Designing a minibinder against a bacterial DUF721 domain-containing protein

Target, a bacterial DUF721 domain-containing protein: MEALHMPEGFKSIKDVFYTDPALKKIRTVINENDVINDFEVIFPEFKKVAKAKKTKNTIVTLKVENAAWRSELKFKEKEIIEKINSYYGEERITKIIFSAR

Starting binder, 66 residues: SSLRREMDRFLDELEGDPAGERFLEVLRTAPSPEELRRGLRRLGARMKDRYPQFPEVAERLVRAFQ

Predicted complex (target, then binder):
Amino acid sequence: MEALHMPEGFKSIKDVFYTDPALKKIRTVINENDVINDFEVIFPEFKKVAKAKKTKNTIVTLKVENAAWRSELKFKEKEIIEKINSYYGEERITKIIFSAR
Amino acid sequence: SSLRREMDRFLDELEGDPAGERFLEVLRTAPSPEELRRGLRRLGARMKDRYPQFPEVAERLVRAFQ
């Protein structure tokens, strides 16, 4: 019998932060904020054509003023989602809303 | 830098400090950005000397919660 994984009878602050159901809302808010701030880092090539305006749960809204670029990026939606999720190592985004404003 | 990374670092520093439970309780119970800011300011009066990064973490959390 392996006893090396028995609990020590205490919980780290970080373990509580990531497991307590009462803290899920703040964890979600942090994740949403990161996607907005990191978009330019993940996609420096889109810096002049698209801006992440908001994230709600797993849906990010990109403002793309130019209609041709909006169509181009919409066609690449899957690739954009995959790159965002790869950057975080987890499924952060499942859908993109492309907006003119 | 990402807010998640800053939070992870700050939570690691709080390990073993009774202020850590107070911090989590403020996060658990704040129903709005205004209540979050109020709770974090109250806590920060005692924490900022020991945790110089606390004011910035607190402000980023309030902004993200909006």

The site was mostly helical. The target offered a nonpolar surface of Ile13, Val16, Phe17, Ala22, Leu23, Ile26, Val29 and Ile30, accompanied by polar and charged residues including Ser12, Lys14, Tyr18, Asp20, Lys25, Asn33, Asp34 and Arg92. The binder met it mainly with its first, second and fourth helices. All structures and outcomes described here were computed rather than measured. Each round made one or more replacements in the baseline, meaning the best binder so far.

In round 1, Phe65Trp was predicted to be binding-neutral when applied to the starting design. Both rings, on the binder's fourth helix, lay against target Lys25, Ile26 and Val29. The larger ring apparently fitted but found no new partner, and Phe65 stayed.

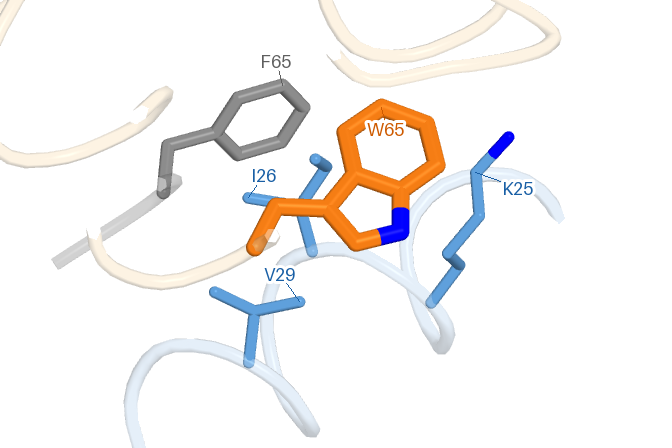
Phe65Trp is shown with the old side chain in gray, the new one in orange, and target Lys25, Ile26 and Val29 in blue. The close-ups each come from a single predicted structure, whose polar contacts are dashed; the text follows the consensus of the predictions, so the two can differ.

In round 2, predicted binding strength for Leu3Lys + Leu24Ile + Leu61Ala was far lower than for the baseline. Binder Leu3 had touched target Ile30, Leu24 had covered target Ile13, Val16 and Phe17, and Leu61 had met target Ile26 and Ile30. The variant could not be placed reliably. Disturbing nonpolar packing on three helices was a plausible cause, though no single replacement could be blamed.

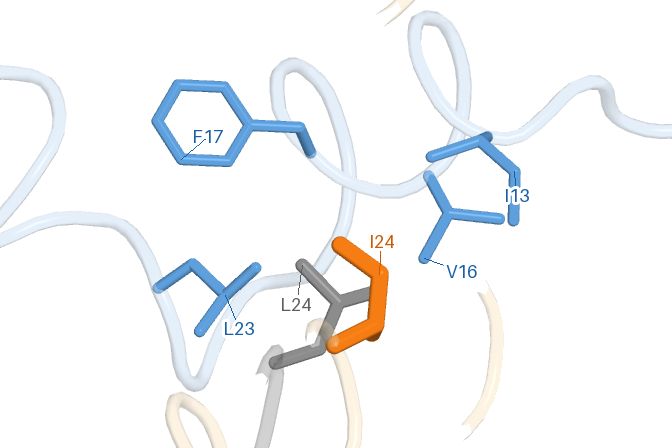
Leu24Ile is shown with target Ile13, Val16, Phe17 and Leu23.

In round 3, Arg4Glu improved modelled binding. On the first helix, the arginine had formed a salt bridge with target Glu90 but sat near the positive target Arg92. Glutamate paired with Arg92 instead and kept the backbone hydrogen bond to target Asp34, despite their like charges. Turning repulsion from Arg92 into attraction probably explained the gain. Binder Asp8 also gained a salt bridge to target Lys14 while losing its packing against target Tyr18. This variant became the baseline.

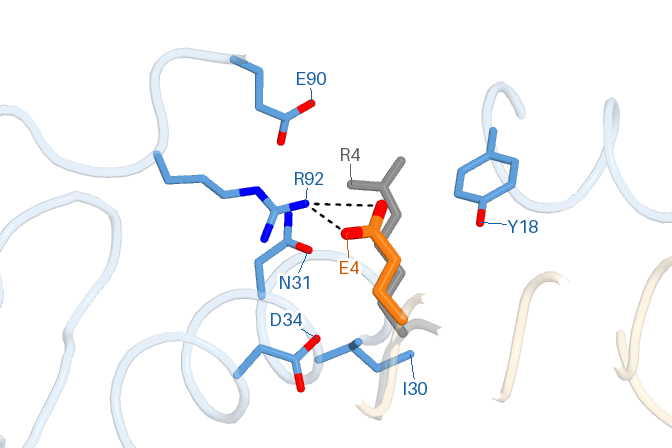
Arg4Glu is shown with target Tyr18, Ile30, Asn31, Asp34, Glu90 and Arg92.

Applied to the baseline in round 4, Leu11Val + Gly20Asp + Ala64Ile was predicted to disfavor binding strongly. Binder Leu11 had rested on target Lys14 and Phe17, Gly20 had grazed target Ile13, and Ala64 had met target Asn33. No dependable bound arrangement emerged. Shortening a packing residue, adding charge near a nonpolar one and enlarging a small one could each have contributed.

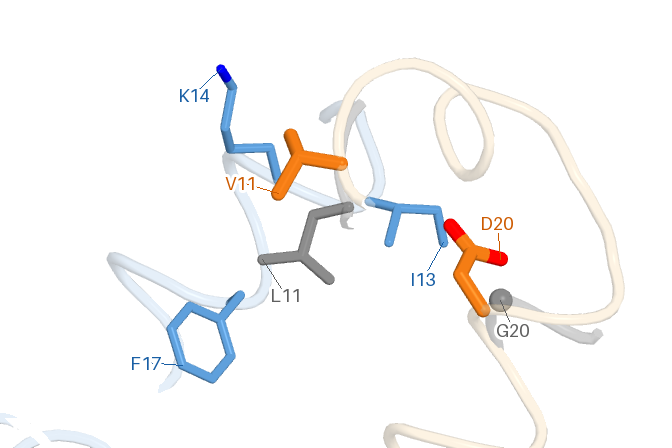
Leu11Val + Gly20Asp is overlaid on the earlier design's pose, with target Ile13, Lys14 and Phe17.

In round 5, computed binding strength for Pro31Asp was about level with the baseline. Either residue in this binder loop only brushed target Lys25, so the added negative charge formed no salt bridge. The proline was retained.

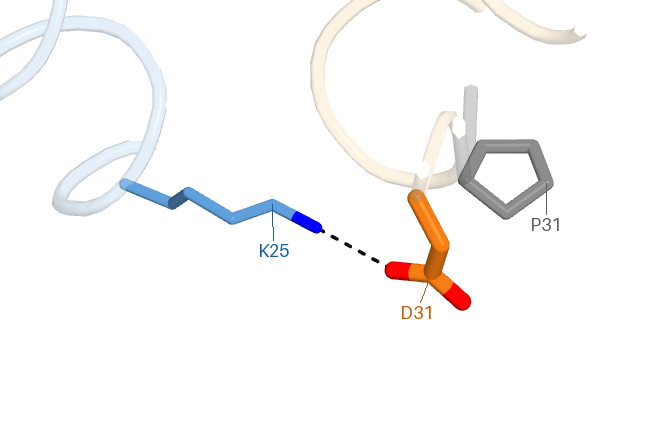
Pro31Asp is shown with target Lys25.

In round 6, Ser2Val greatly weakened predicted binding. The serine, in the binder's opening loop, had made only glancing contact with target Asp34 and Asp38. Valine pressed against Asp34, while binder Arg28 lost its contact with target Leu23. A nonpolar group may have shielded the carboxylate from water without offering a hydrogen bond, although the contacts hardly explained so large a loss.

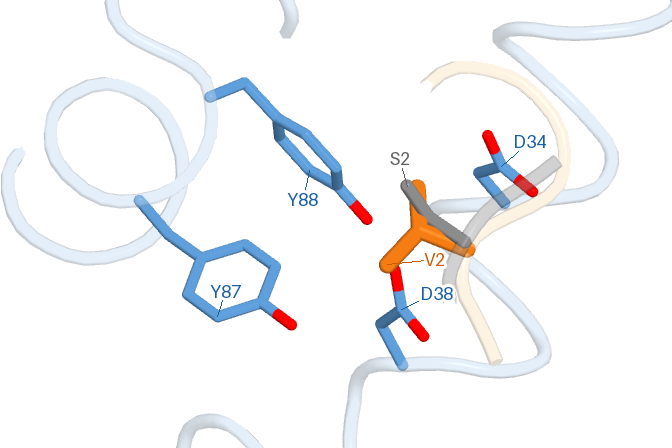
Ser2Val is shown with target Asp34, Asp38, Tyr87 and Tyr88.

Applied in round 7, Ala64Pro disfavored binding in the prediction. Alanine had touched target Asn33, and proline also reached target Val29. Binder Met7 gained contact with target Ile30, but binder Arg28 and Leu61 lost target Leu23 and Ile26, respectively. The extra bulk may have unsettled the fit, and proline, lacking a backbone amide hydrogen, may also have strained the fourth helix.

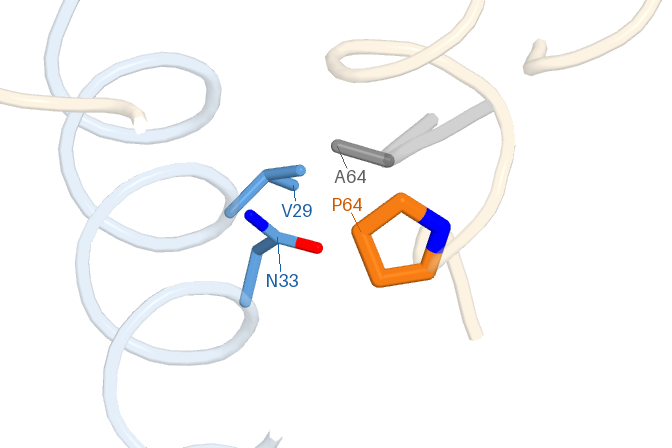
Ala64Pro is shown with target Val29 and Asn33.

In round 8, expected binding strength for Leu14Trp + Glu15Ile + Glu21His was far below the baseline's. In a binder loop, Glu15 had leaned on target Ser12 and hydrogen-bonded to the backbone of target Ile13. Isoleucine lost that bond and scarcely reached Ser12. Binder Leu14 and Glu21 had both skimmed Ile13; the tryptophan made no lasting contact, whereas the histidine settled against it. The binder also shifted on the target. The lost bond possibly mattered, but was not isolated here.

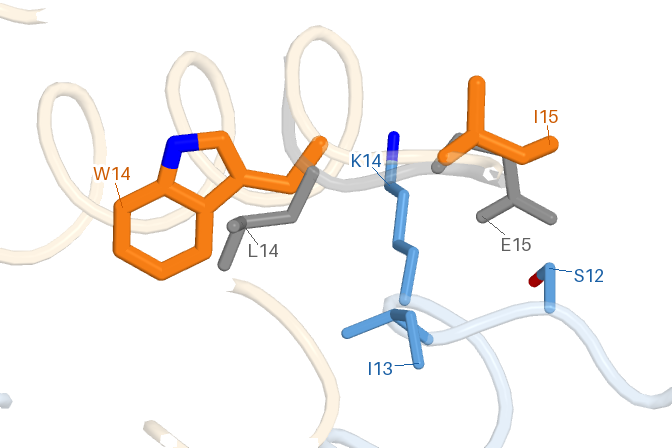
Leu14Trp + Glu15Ile is shown with target Ser12, Ile13 and Lys14.

In round 9, Glu21His + Leu27Glu + Phe65Glu sharply weakened modelled binding. Binder Glu21 had been marginal, but Leu27 had packed against target Phe17, and Phe65 against target Lys25, Ile26 and Val29. The variant's placement was too uncertain to read new contacts. Burying carboxylates on nonpolar surface is costly, which suggested one reason for the combined loss.

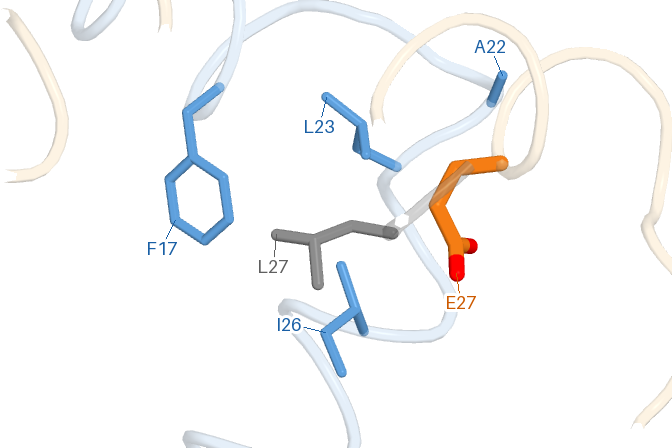
Leu27Glu is overlaid on the earlier design's pose, with target Phe17, Ala22, Leu23 and Ile26.

Applied to the baseline in round 10, Leu27Val was computed to disfavor binding. The shorter side chain on the second helix left target Phe17 and touched target Leu23 and Ile26, while binder Met7 picked up target Ile30. These contacts apparently did not make up for leucine's reach to the aromatic ring. Valine's lower preference for helices may have added to the cost.

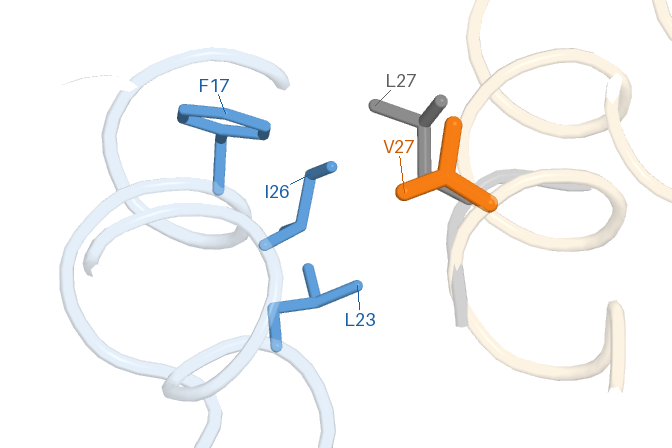
Leu27Val is shown with target Phe17, Leu23 and Ile26.

In round 11, predicted binding strength for Ala64Glu was much lower than for the baseline. Glutamate kept the contact with target Asn33, added a hydrogen bond to it and reached target Val29. Binder Met7 gained target Ile30, while binder Leu61 lost target Ile26. As with proline, a larger residue seemed poorly accommodated.

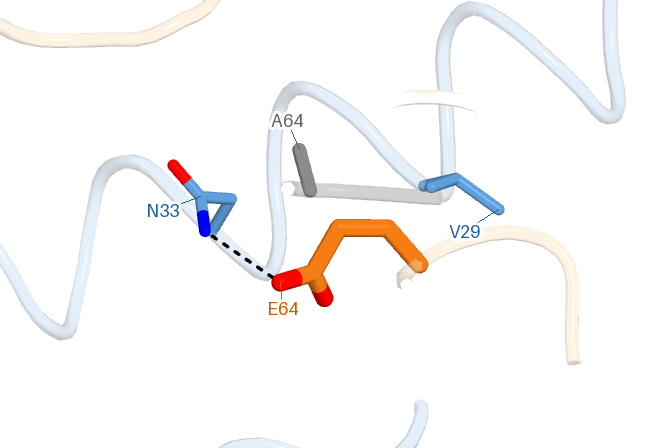
Ala64Glu is shown with target Val29 and Asn33.

In round 12, Ala64Gln greatly weakened computed binding. Neutral glutamine made the same contacts as glutamate, and binder Leu3 and Met7 gained target Asn33 and Ile30, respectively. Binder Leu61 kept its partners, so neither its displacement nor negative charge could explain all the losses at position 64. A preference for a small, helix-favoring residue fitted better, though the contacts alone did not show why.

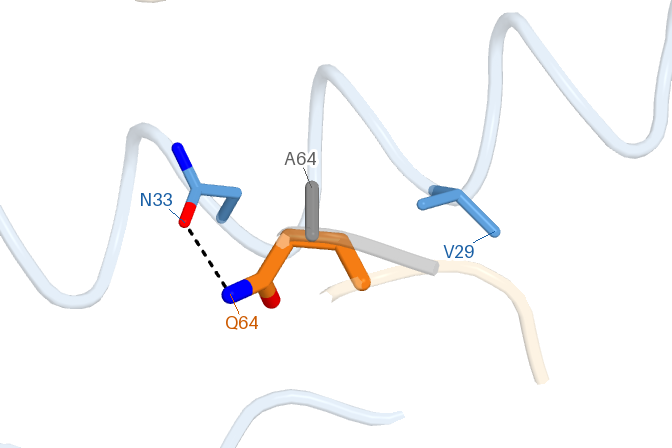
Ala64Gln is shown with target Val29 and Asn33.

Applied in round 13, Glu6Ala + Phe10Leu + Phe65Met was predicted to favor binding. Positions 6 and 10, on the binder's first helix, had no stable target contact before or after. Methionine kept the ring's contacts with target Ile26 and Val29 but not Lys25, and binder Leu11 gained target Ile13. The helices may have settled more favorably, but no replacement could be credited alone. All three entered the baseline, joining Arg4Glu.

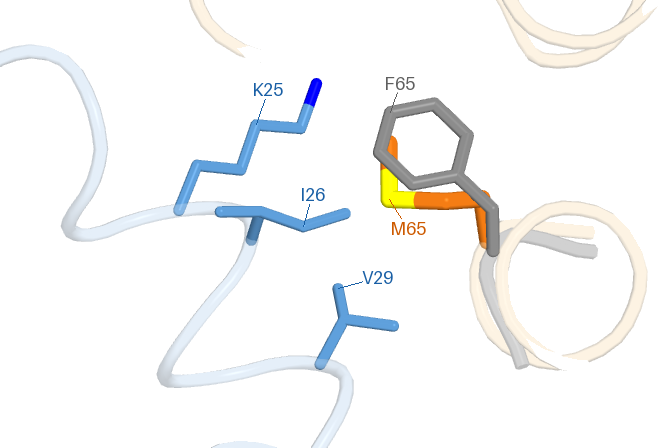
Phe65Met is shown with target Lys25, Ile26 and Val29.

In round 14, modelled binding strength for Leu11Val was lower than for the baseline. From the first helix, leucine had spanned target Ile13, Lys14 and Phe17, whereas valine fell short of Ile13. Binder Asp8 also stopped packing against target Lys14. Reduced reach was a likely cause, apparently outweighing new contacts from binder Met7 and Glu15 to target Ile30 and Ile13, respectively.

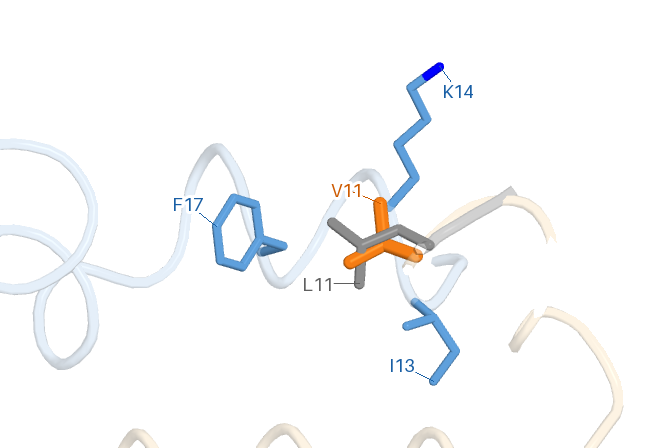
Leu11Val is shown with target Ile13, Lys14 and Phe17.

In round 15, Thr29Arg had essentially no effect on predicted binding. Neither residue on the second helix held onto the target. Binder Leu11 lost target Ile13, and binder Met65 lost target Ile26 and Val29, suggesting that these particular contacts were not decisive by themselves. The baseline stood.

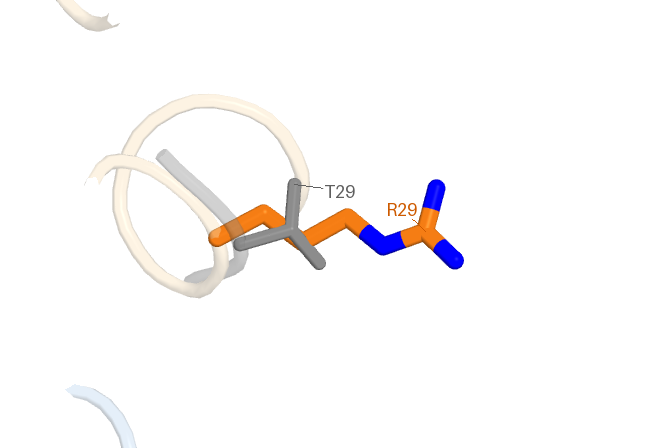
Thr29Arg is shown, with no target residue near enough to be drawn.

Applied in round 16, Arg41Glu was computed to be binding-neutral. This position on the binder's third helix made no persistent target contact with either charge, which probably explained the tolerance. The replacement was not kept.

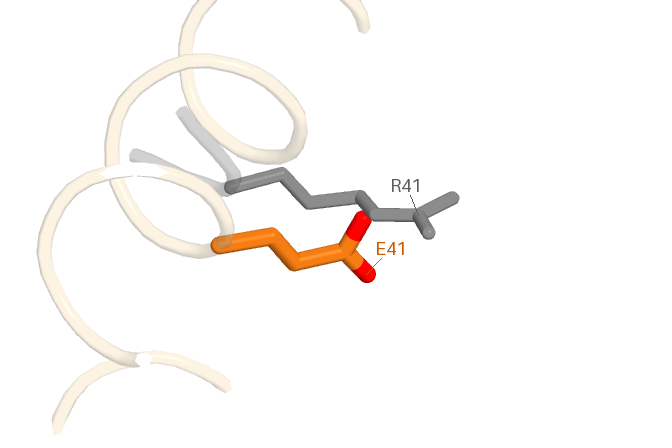
Arg41Glu is shown, with no target residue near enough to be drawn.

In round 17, expected binding strength for Pro31Asp + Arg41Glu + Met47Phe was roughly level with the baseline. Unlike the proline, binder Asp31 formed a salt bridge with target Lys25, while both third-helix positions stayed out of the interface. Binder Met7 gained target Ile30, and binder Met65 lost target Ile26 and Val29. These changes may have cancelled or simply been minor, and none was carried forward.

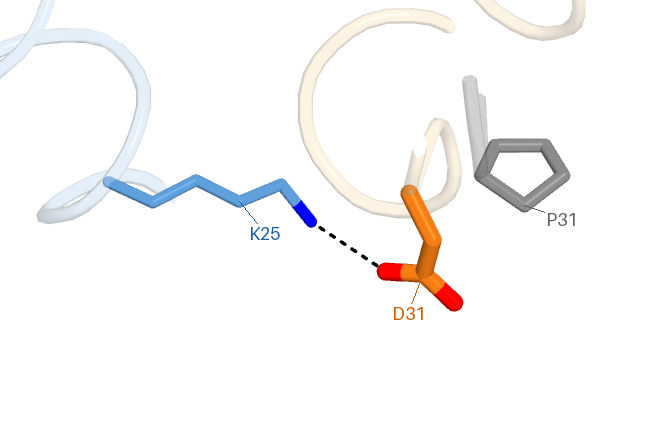
Pro31Asp is shown with target Lys25.

In round 18, Glu15Thr left modelled binding about unchanged. Threonine stayed against target Ser12 but lost the hydrogen bond to the backbone of target Ile13, while binder Met7 gained target Ile30. That bond therefore seemed dispensable, and its loss was unlikely to explain round 8 alone. Glu15 remained in the binder.

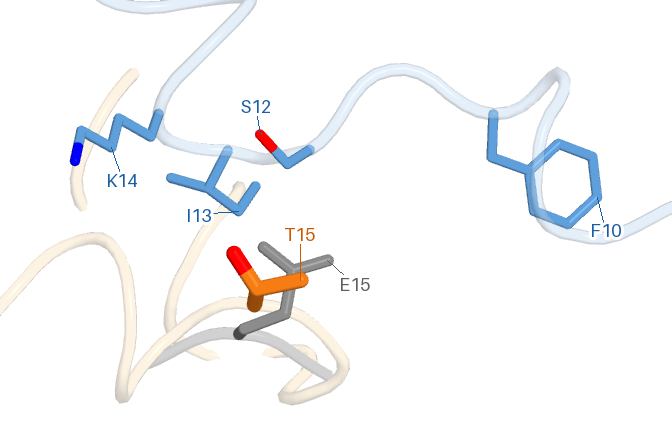
Glu15Thr is shown with target Phe10, Ser12, Ile13 and Lys14.

In round 19, Glu4Leu weakened predicted binding. Leucine kept the backbone hydrogen bond to target Asp34 and lay against target Tyr18 and Ile30, and binder Asp12 gained packing with target Lys14. However, the salt bridge to target Arg92 was gone. Together with round 3, this suggested that pairing with Arg92 was worth more than added nonpolar contact.

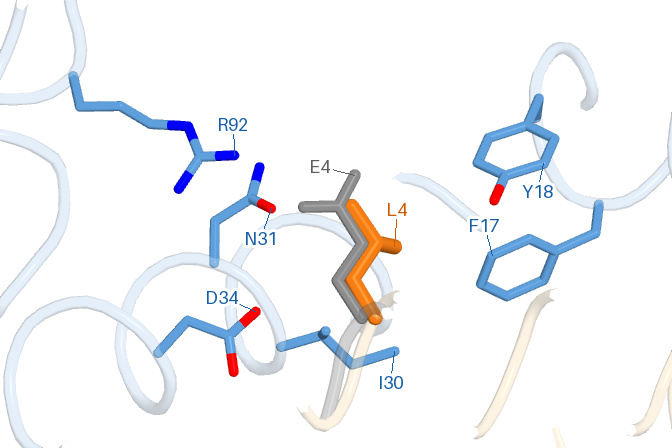
Glu4Leu is shown with target Phe17, Tyr18, Ile30, Asn31, Asp34 and Arg92.

The best design overall came from round 13 and carried Arg4Glu + Glu6Ala + Phe10Leu + Phe65Met. It was predicted to bind far better than the starting design, with a confidently modelled interface.

Final binder: SSLERAMDRLLDELEGDPAGERFLEVLRTAPSPEELRRGLRRLGARMKDRYPQFPEVAERLVRAMQ

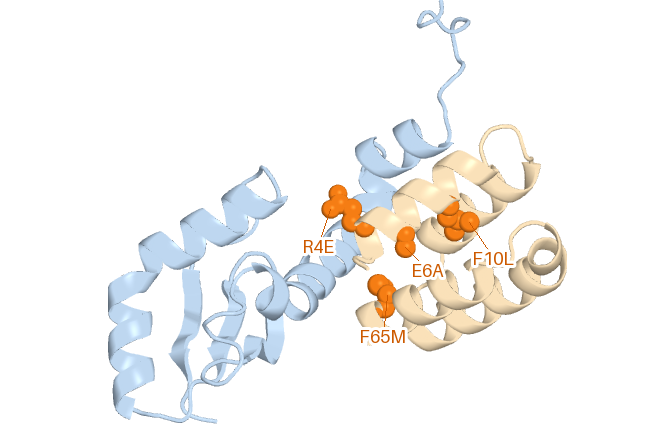
The final complex is shown with the target in pale blue, the binder in pale orange, and side chains that differ from the start as orange spheres.

The predictions favored a nonpolar center, with binder Met7, Leu11, Leu24 and Leu27 gathered around target Phe17, and binder Leu3, Leu61 and Met65 covering the patch of target Ile26, Val29 and Ile30. Leucine was preferred to valine at binder positions 11 and 27. Position 65 accepted phenylalanine, tryptophan or, in combination with other replacements, methionine. Around this center, the favored design matched charges: binder Glu4 with target Arg92, binder Asp8 and Asp12 with target Lys14, and binder Arg28 with target Asp20. Of these pairings, only the first was tested directly.

The predictions also favored keeping alanine at binder position 64 and serine rather than valine at position 2, while position 15 accepted glutamate or threonine, and positions 29, 31 and 41 tolerated the charges tried. They argued against enlarging Ala64, shortening the central leucines, giving up the negative charge at position 4 and, on the evidence of combined replacements only, putting charges into the nonpolar face.